Side-chain changes in a minibinder against a DUF3168 protein

A tryptophan offers its broad aromatic ring from one strand of the target, a DUF3168 domain-containing protein from Burkholderiaceae. A 64-residue minibinder lays two helices across this ring and the neighbouring strands and loops. Every structure and outcome here is computed, and nothing has been measured.

Target sequence: MLDLVAFVKPVLDEITGQDVRVWSAGQRVVTANWQIPVATSATWPARALEIEMAHDVAEQLSNADQSALYQLQRSLDRYLRARLGVHCKQDKPGYAIVIVVDRLMAP

Starting binder: MRLSAPERERLREALYRAAHERYQENVRAAERRKGPLSIDERQAHLATLAKSFARIDRVVDGLA

Predicted structure:
């Protein structure tokens, strides 16, 4: 069975530069959090993130071989950086983001 | 009481996991009462978890 935590965690670790904590929160859903370094905490980006894969994306991931999974991780990286970049400008402690991934593009 | 950095990280992980479990229980209970939650409702539950994480950090960091 595809391990969604194992698919998502490396991407979040790379984006944040931290050891992101990721938990399963459903068949197509993961929850994550990371610490924001105190020295850079002039703003408080989200400390909790929930990522849901739309049904067809989850199916795509289940059917992918290892090479395709790697490319889909790169697509997820681009998708999340766009979404998190917008939200990282918000200045509220405890802010939380729910992101639905409705499309991933393999090369 | 003071904890070493590794002891603080183990405690943080345990407290985070407990908070996440409570969050999941609360979401499941809400879904049983009223069916699938809207994005806004999911964000509200998740925001409560995020506040718990911030409180846990303050407690754990204060044990340095």
């Amino acid at each position: 069975m595809l391990d969604l935590v194992a698919f998502v965690k490396p991407v979040l670790d790379e984006i944040t530069g931290q050891d992101v904590r990721v938990w399963s929160a459903g068949q197509r859903v993961v929850t994550a959090n990371w610490q924001i370094p105190v020295a850079t905490s002039a703003t408080w980006p989200a400390r909790a993130l929930e990522i849901e894969m739309a049904h067809d994306v989850a199916e795509q991931l289940s059917n992918a071989d290892q090479s395709a999974l790697y490319q889909l991780q790169r697509s997820l990286d681009r998708y999340l950086r766009a979404r998190l970049g917008v939200h990282c400008k918000q200045d509220k402690p405890g802010y939380a983001i729910v992101i639905v991934v409705d499309r991933l593009m393999a090369p | 009481m003071r904890l070493s950095a590794p002891e603080r990280e183990r405690l943080r992980e345990a407290l985070y996991r407990a908070a996440h479990e409570r969050y999941q229980e609360n979401v499941r209970a809400a879904e049983r009462r009223k069916g699938p939650l809207s994005i806004d409702e999911r964000q509200a539950h998740l925001a409560t978890l995020a506040k718990s994480f911030a409180r846990i950090d303050r407690v754990v960091d204060g044990l340095a």

Each trial changes one binder residue and compares the variant with the parent sequence, meaning the best design so far.

Trial 1. Arg12, on the binder's first helix, only grazes target Arg21 and Gln35. Is changing arginine 12 to proline predicted to strengthen or weaken binding?

Prediction: Neither, so the parent sequence stays. Pro12 has no steady contact, binder Glu9 loses its salt bridge to target Arg21, and binder Tyr16 leaves target Asn33. Proline may disturb the helix locally, at little apparent cost.

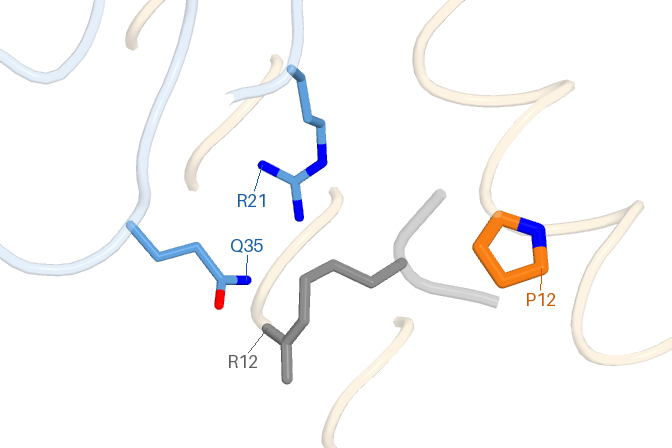
Arginine 12 to proline beside target Arg21 and Gln35, with the old side chain gray, the new one orange and target residues blue. Throughout, dashed lines are the polar contacts of just the one model drawn; some don't hold up in repeat predictions, and the text doesn't count them.

Trial 2. Leu46, on the binder's second helix, rests against target Ala48, Leu49, Glu50 and Ala96. What is the effect of leucine 46 to tyrosine?

Prediction: Very unfavourable, with modelled binding suffering badly. The variant cannot be placed reliably on the target. A large ring probably overfills the space that leucine occupies.

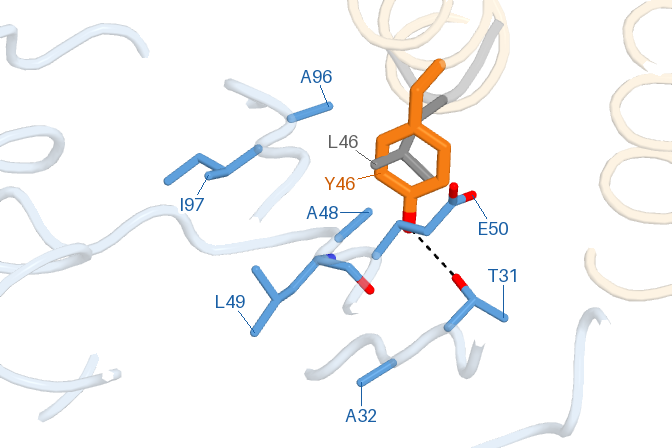
Leucine 46 to tyrosine near target Ala48, Leu49, Glu50 and Ala96.

Trial 3. At that same strand surface, does leucine 46 to serine make the binder hold more tightly or more loosely?

Prediction: Far more loosely, and no dependable arrangement of the complex emerges. Small, polar serine probably leaves the largely nonpolar patch uncovered.

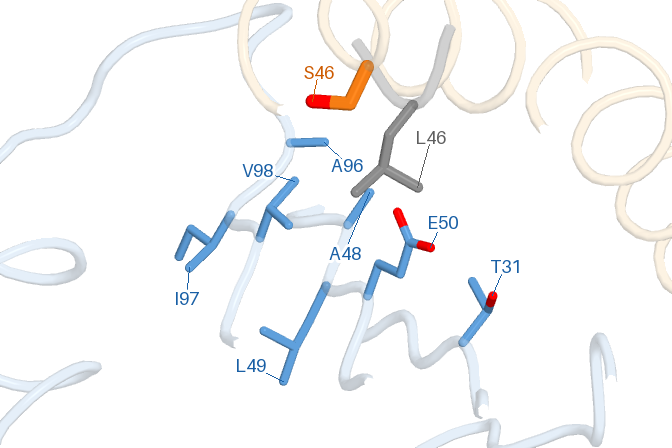
Leucine 46 to serine near target Ala48, Leu49, Ala96 and Val98.

Trial 4. Asp57, on the binder's second helix, just brushes target Gln35. Would passing over aspartate 57 to leucine mean missing a better binder?

Prediction: No, expected binding declines steeply, and the binder's position becomes uncertain. So faint a contact does not explain the loss, though the negative charge may matter.

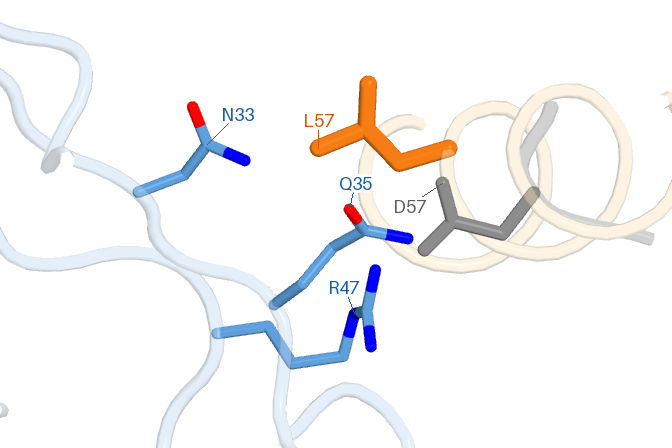
Aspartate 57 to leucine, laid onto the parent's pose, with target Asn33, Gln35 and Arg47.

Trial 5. Gln24, on the binder's first helix, hydrogen-bonds to the backbone of target Ser24. Gain, loss or no change from glutamine 24 to methionine?

Prediction: A gain, and Met24 joins the parent sequence. It lies against target Ala25. Covering that small nonpolar side chain may be worth more than a hydrogen bond for which water competes.

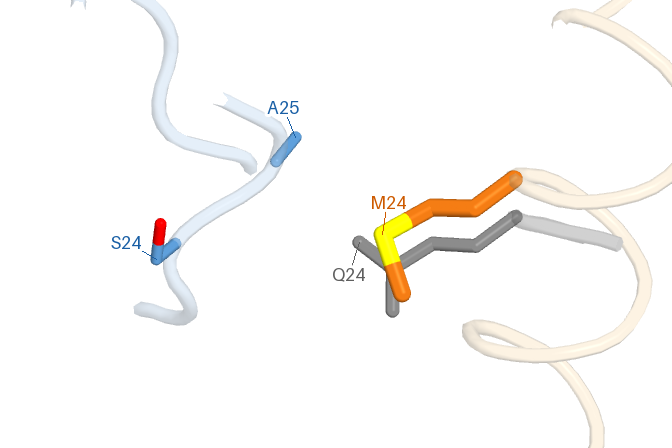
Glutamine 24 to methionine beside target Ser24 and Ala25.

Trial 6. Binder Leu46 now touches target Ile97 as well as its earlier partners. Is leucine 46 to lysine predicted to strengthen or weaken binding?

Prediction: To weaken it greatly, leaving no trustworthy placement. Lysine has a long hydrocarbon stem, but burying its charged tip is probably costly, even with target Glu50 nearby.

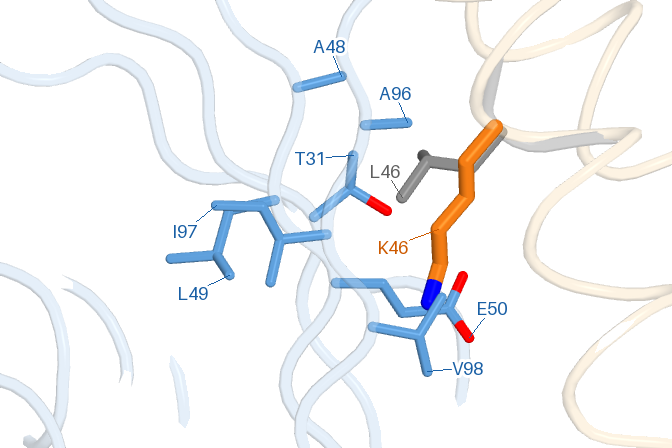
Leucine 46 to lysine, laid onto the parent's pose, with target Ala48, Glu50, Ala96 and Ile97.

Trial 7. The binder's own Leu49, on its second helix, makes glancing contact with target Thr31. How does leucine 49 to isoleucine affect binding?

Prediction: Unfavourably, so leucine stays. Ile49 keeps no steady contact, although binder Ile39 now meets target Val98 and binder Gln43 meets target Ile97. These contacts do not explain the decline, but isoleucine's branching near the backbone may suit the helix less well.

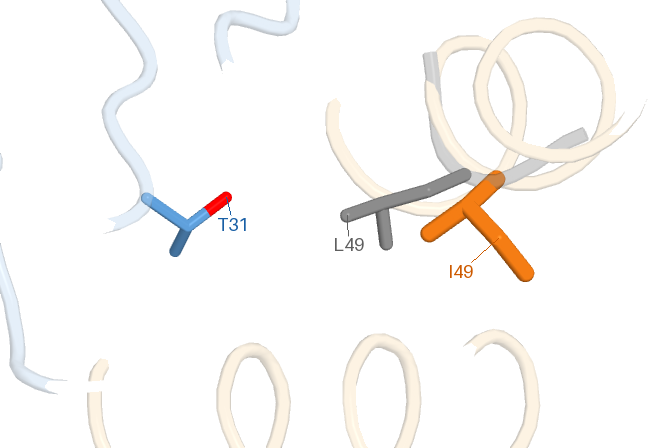
Binder leucine 49 to isoleucine beside target Thr31.

Trial 8. Tyr23, on the binder's first helix, hydrogen-bonds to target Glu50. Does tyrosine 23 to lysine give tighter or looser binding than the parent sequence?

Prediction: Tighter, and the change is carried forward. Lys23 forms a salt bridge with the same glutamate, whose negative charge probably favors an ammonium group over a neutral hydroxyl.

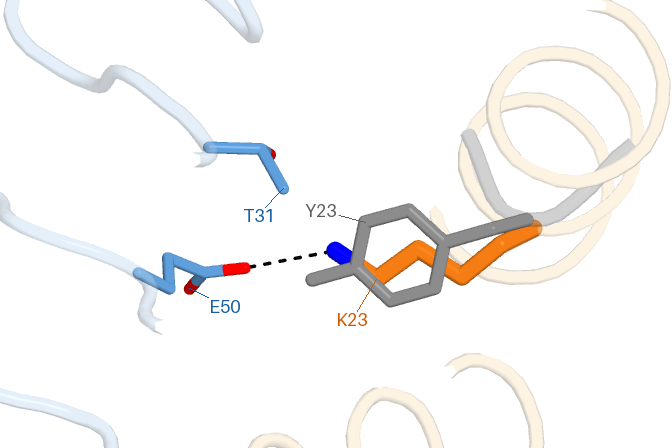
Tyrosine 23 to lysine beside target Thr31 and Glu50.

Trial 9. Glu9, on the binder's first helix, forms a salt bridge with target Arg21. Would leaving out glutamate 9 to lysine mean overlooking a better binder?

Prediction: No, computed binding is about the same, and glutamate stays. Lys9 finds no lasting partner, and binder Gln43 loses touch with target Val98. The salt bridge seems to contribute little, perhaps because water screens it.

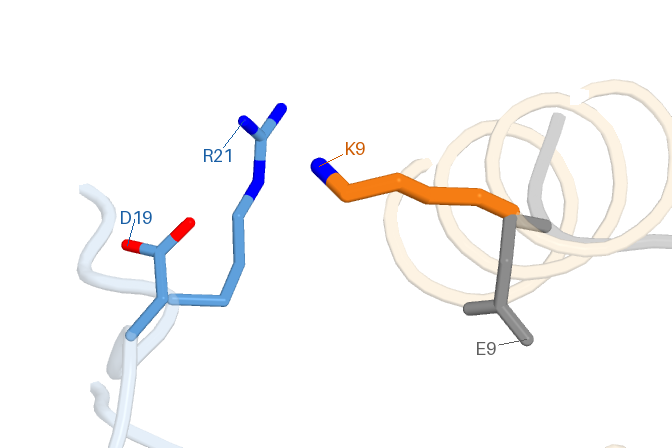
Glutamate 9 to lysine near target Asp19 and Arg21.

Trial 10. His20, on the binder's first helix, sits against target Trp23, Ala25 and Thr31, and hydrogen-bonds to that threonine. Gain, loss or no change from histidine 20 to serine?

Prediction: A loss. Ser20 hydrogen-bonds to target Trp23, but that apparently cannot replace a ring that both fills space and offers a polar partner.

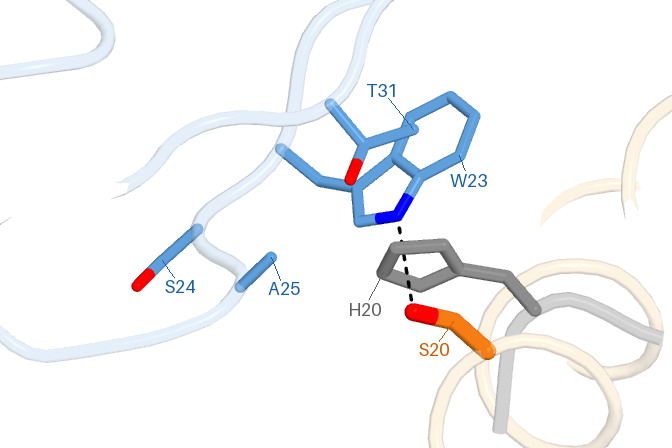
Histidine 20 to serine with target Trp23, Ser24, Ala25 and Thr31.

Trial 11. Arg42, on the binder's second helix, forms salt bridges with target Glu50 and Glu52 and leans on target Val98. Should arginine 42 to valine strengthen or weaken binding?

Prediction: It weakens binding sharply, and the model gives no reliable complex. Short, uncharged valine cannot pair with the glutamates, which probably removes an anchor.

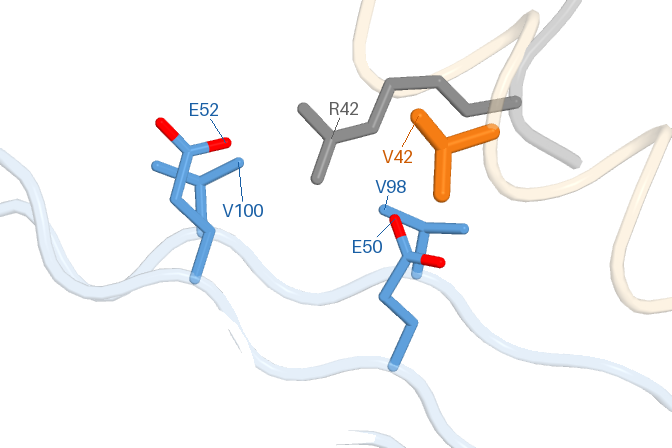
Arginine 42 to valine, laid onto the parent's pose, with target Glu50, Glu52, Val98 and Val100.

Trial 12. Glu13, on the binder's first helix, pairs with target Arg21 in the starting design but only skims it in the current parent sequence. What does glutamate 13 to alanine do to binding?

Prediction: The effect is unfavourable. Ala13 makes no consistent contact. Even a loosely placed acid may attract the arginine, and alanine would forfeit that pull.

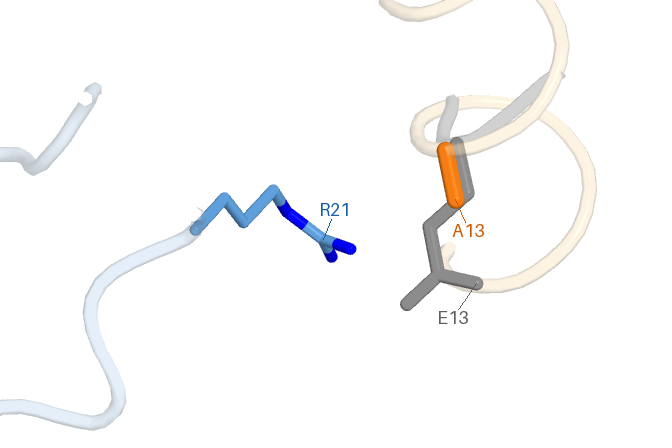
Glutamate 13 to alanine beside target Arg21.

Trial 13. Binder Asp57 now lightly touches target Gln35 and Ala46. Does aspartate 57 to asparagine tighten or loosen binding?

Prediction: It loosens binding greatly. Asn57 still grazes target Gln35, so the contacts offer little explanation. Since asparagine keeps roughly the same shape and leucine also fares badly, the missing negative charge is the likely cause.

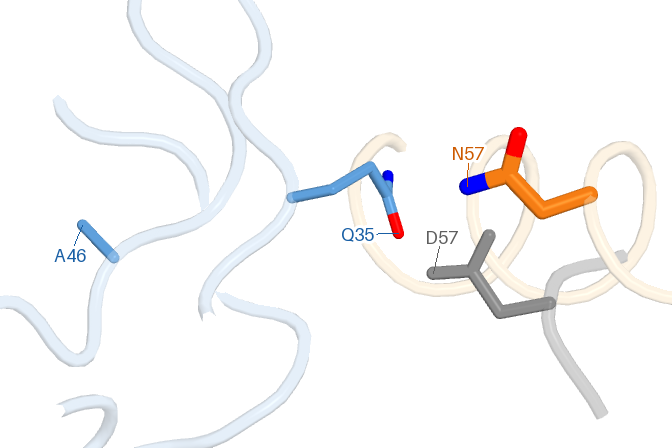
Aspartate 57 to asparagine near target Gln35 and Ala46.

Trial 14. Binder Leu46 still covers the patch around target Ala48, Ala96 and Ile97. Would skipping leucine 46 to glutamate mean missing an improvement?

Prediction: No, modelled binding falls a long way, with no convincing placement. Glutamate would bury a charge beside the like-charged target Glu50. Together, the replacements suggest that this position needs both moderate size and nonpolar character.

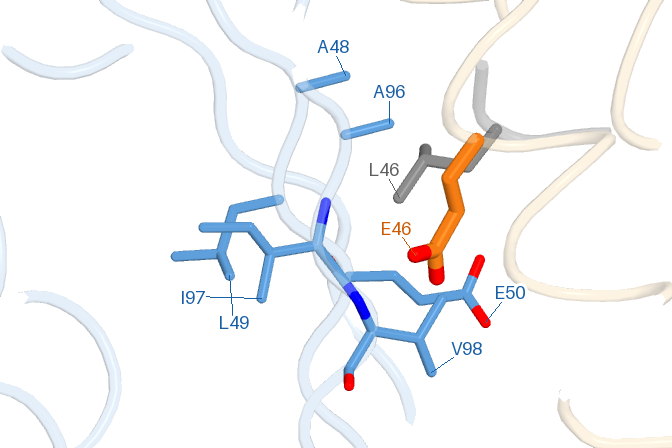
Leucine 46 to glutamate, laid onto the parent's pose, with target Ala48, Glu50, Ala96 and Ile97.

Trial 15. Phe53, on the binder's second helix, presses against target Trp23, Asn33 and Ala48. Gain, loss or no change from phenylalanine 53 to aspartate?

Prediction: A large loss. Asp53 hydrogen-bonds to target Asn33, but the packing is gone. A small acid is probably a poor substitute for a ring beside the tryptophan.

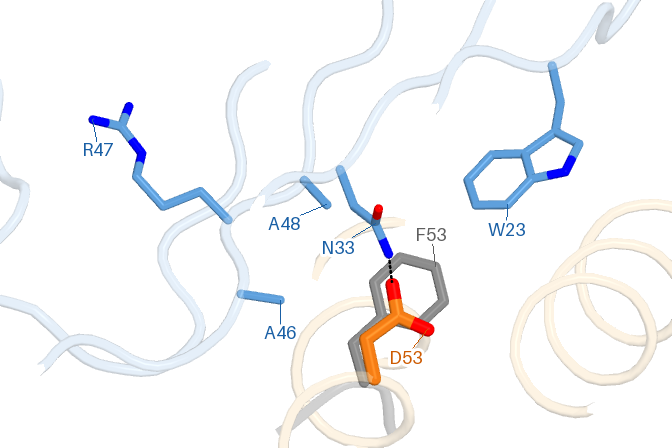
Phenylalanine 53 to aspartate with target Trp23, Asn33, Arg47 and Ala48.

Trial 16. Ala54, on the binder's second helix, has no regular contact with the target. Is alanine 54 to aspartate predicted to strengthen or weaken binding?

Prediction: To strengthen it, and the change is kept. Asp54 forms a salt bridge with Arg47 on a target loop. Binder Ala50 also settles against that arginine, while binder Arg12 gains packing and a hydrogen bond with target Gln35. The added charge may help hold the arginine against the helix.

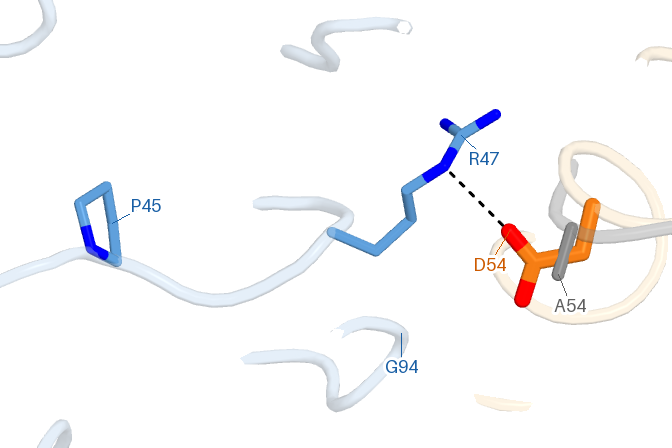
Alanine 54 to aspartate near target Pro45, Arg47 and Gly94.

The best design overall combines glutamine 24 to methionine, tyrosine 23 to lysine and alanine 54 to aspartate. It is predicted to bind far better than the start, and its interface is modelled with confidence.

Final binder: MRLSAPERERLREALYRAAHERKMENVRAAERRKGPLSIDERQAHLATLAKSFDRIDRVVDGLA

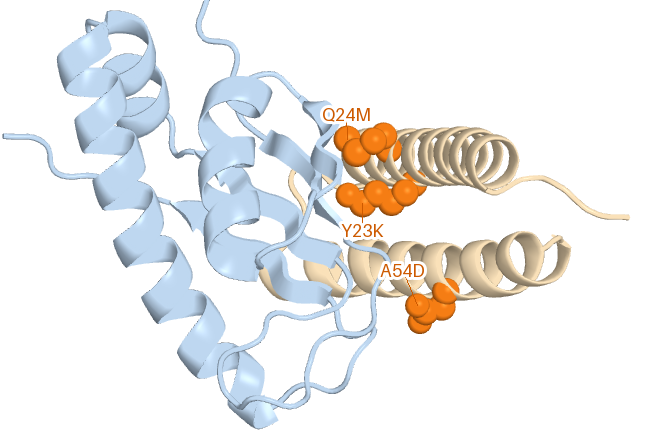
The final complex, with the target pale blue, the binder pale orange and side chains that differ from the start as orange spheres.

What does this target want from a binder? The predictions favor a well-packed core: a medium-sized nonpolar side chain at binder position 46, an aromatic ring at 53 against target Trp23, histidine at 20 beside that tryptophan, and methionine at 24 over target Ala25.

Around the core, they favor complementary charges. Binder Lys23 pairs with target Glu50, and binder Arg42 with target Glu50 and Glu52. Binder Asp54 and Asp57 both form salt bridges with target Arg47 in the final model, which may explain the sensitivity at position 57. Facing target Arg21, an acid appears to matter more at binder position 13 than at 9.

The predictions argue against bulky aromatic, small polar or charged residues at binder position 46, small polar replacements for the rings at 20 and 53, isoleucine at 49, and removing the charge at 13, 42 or 57.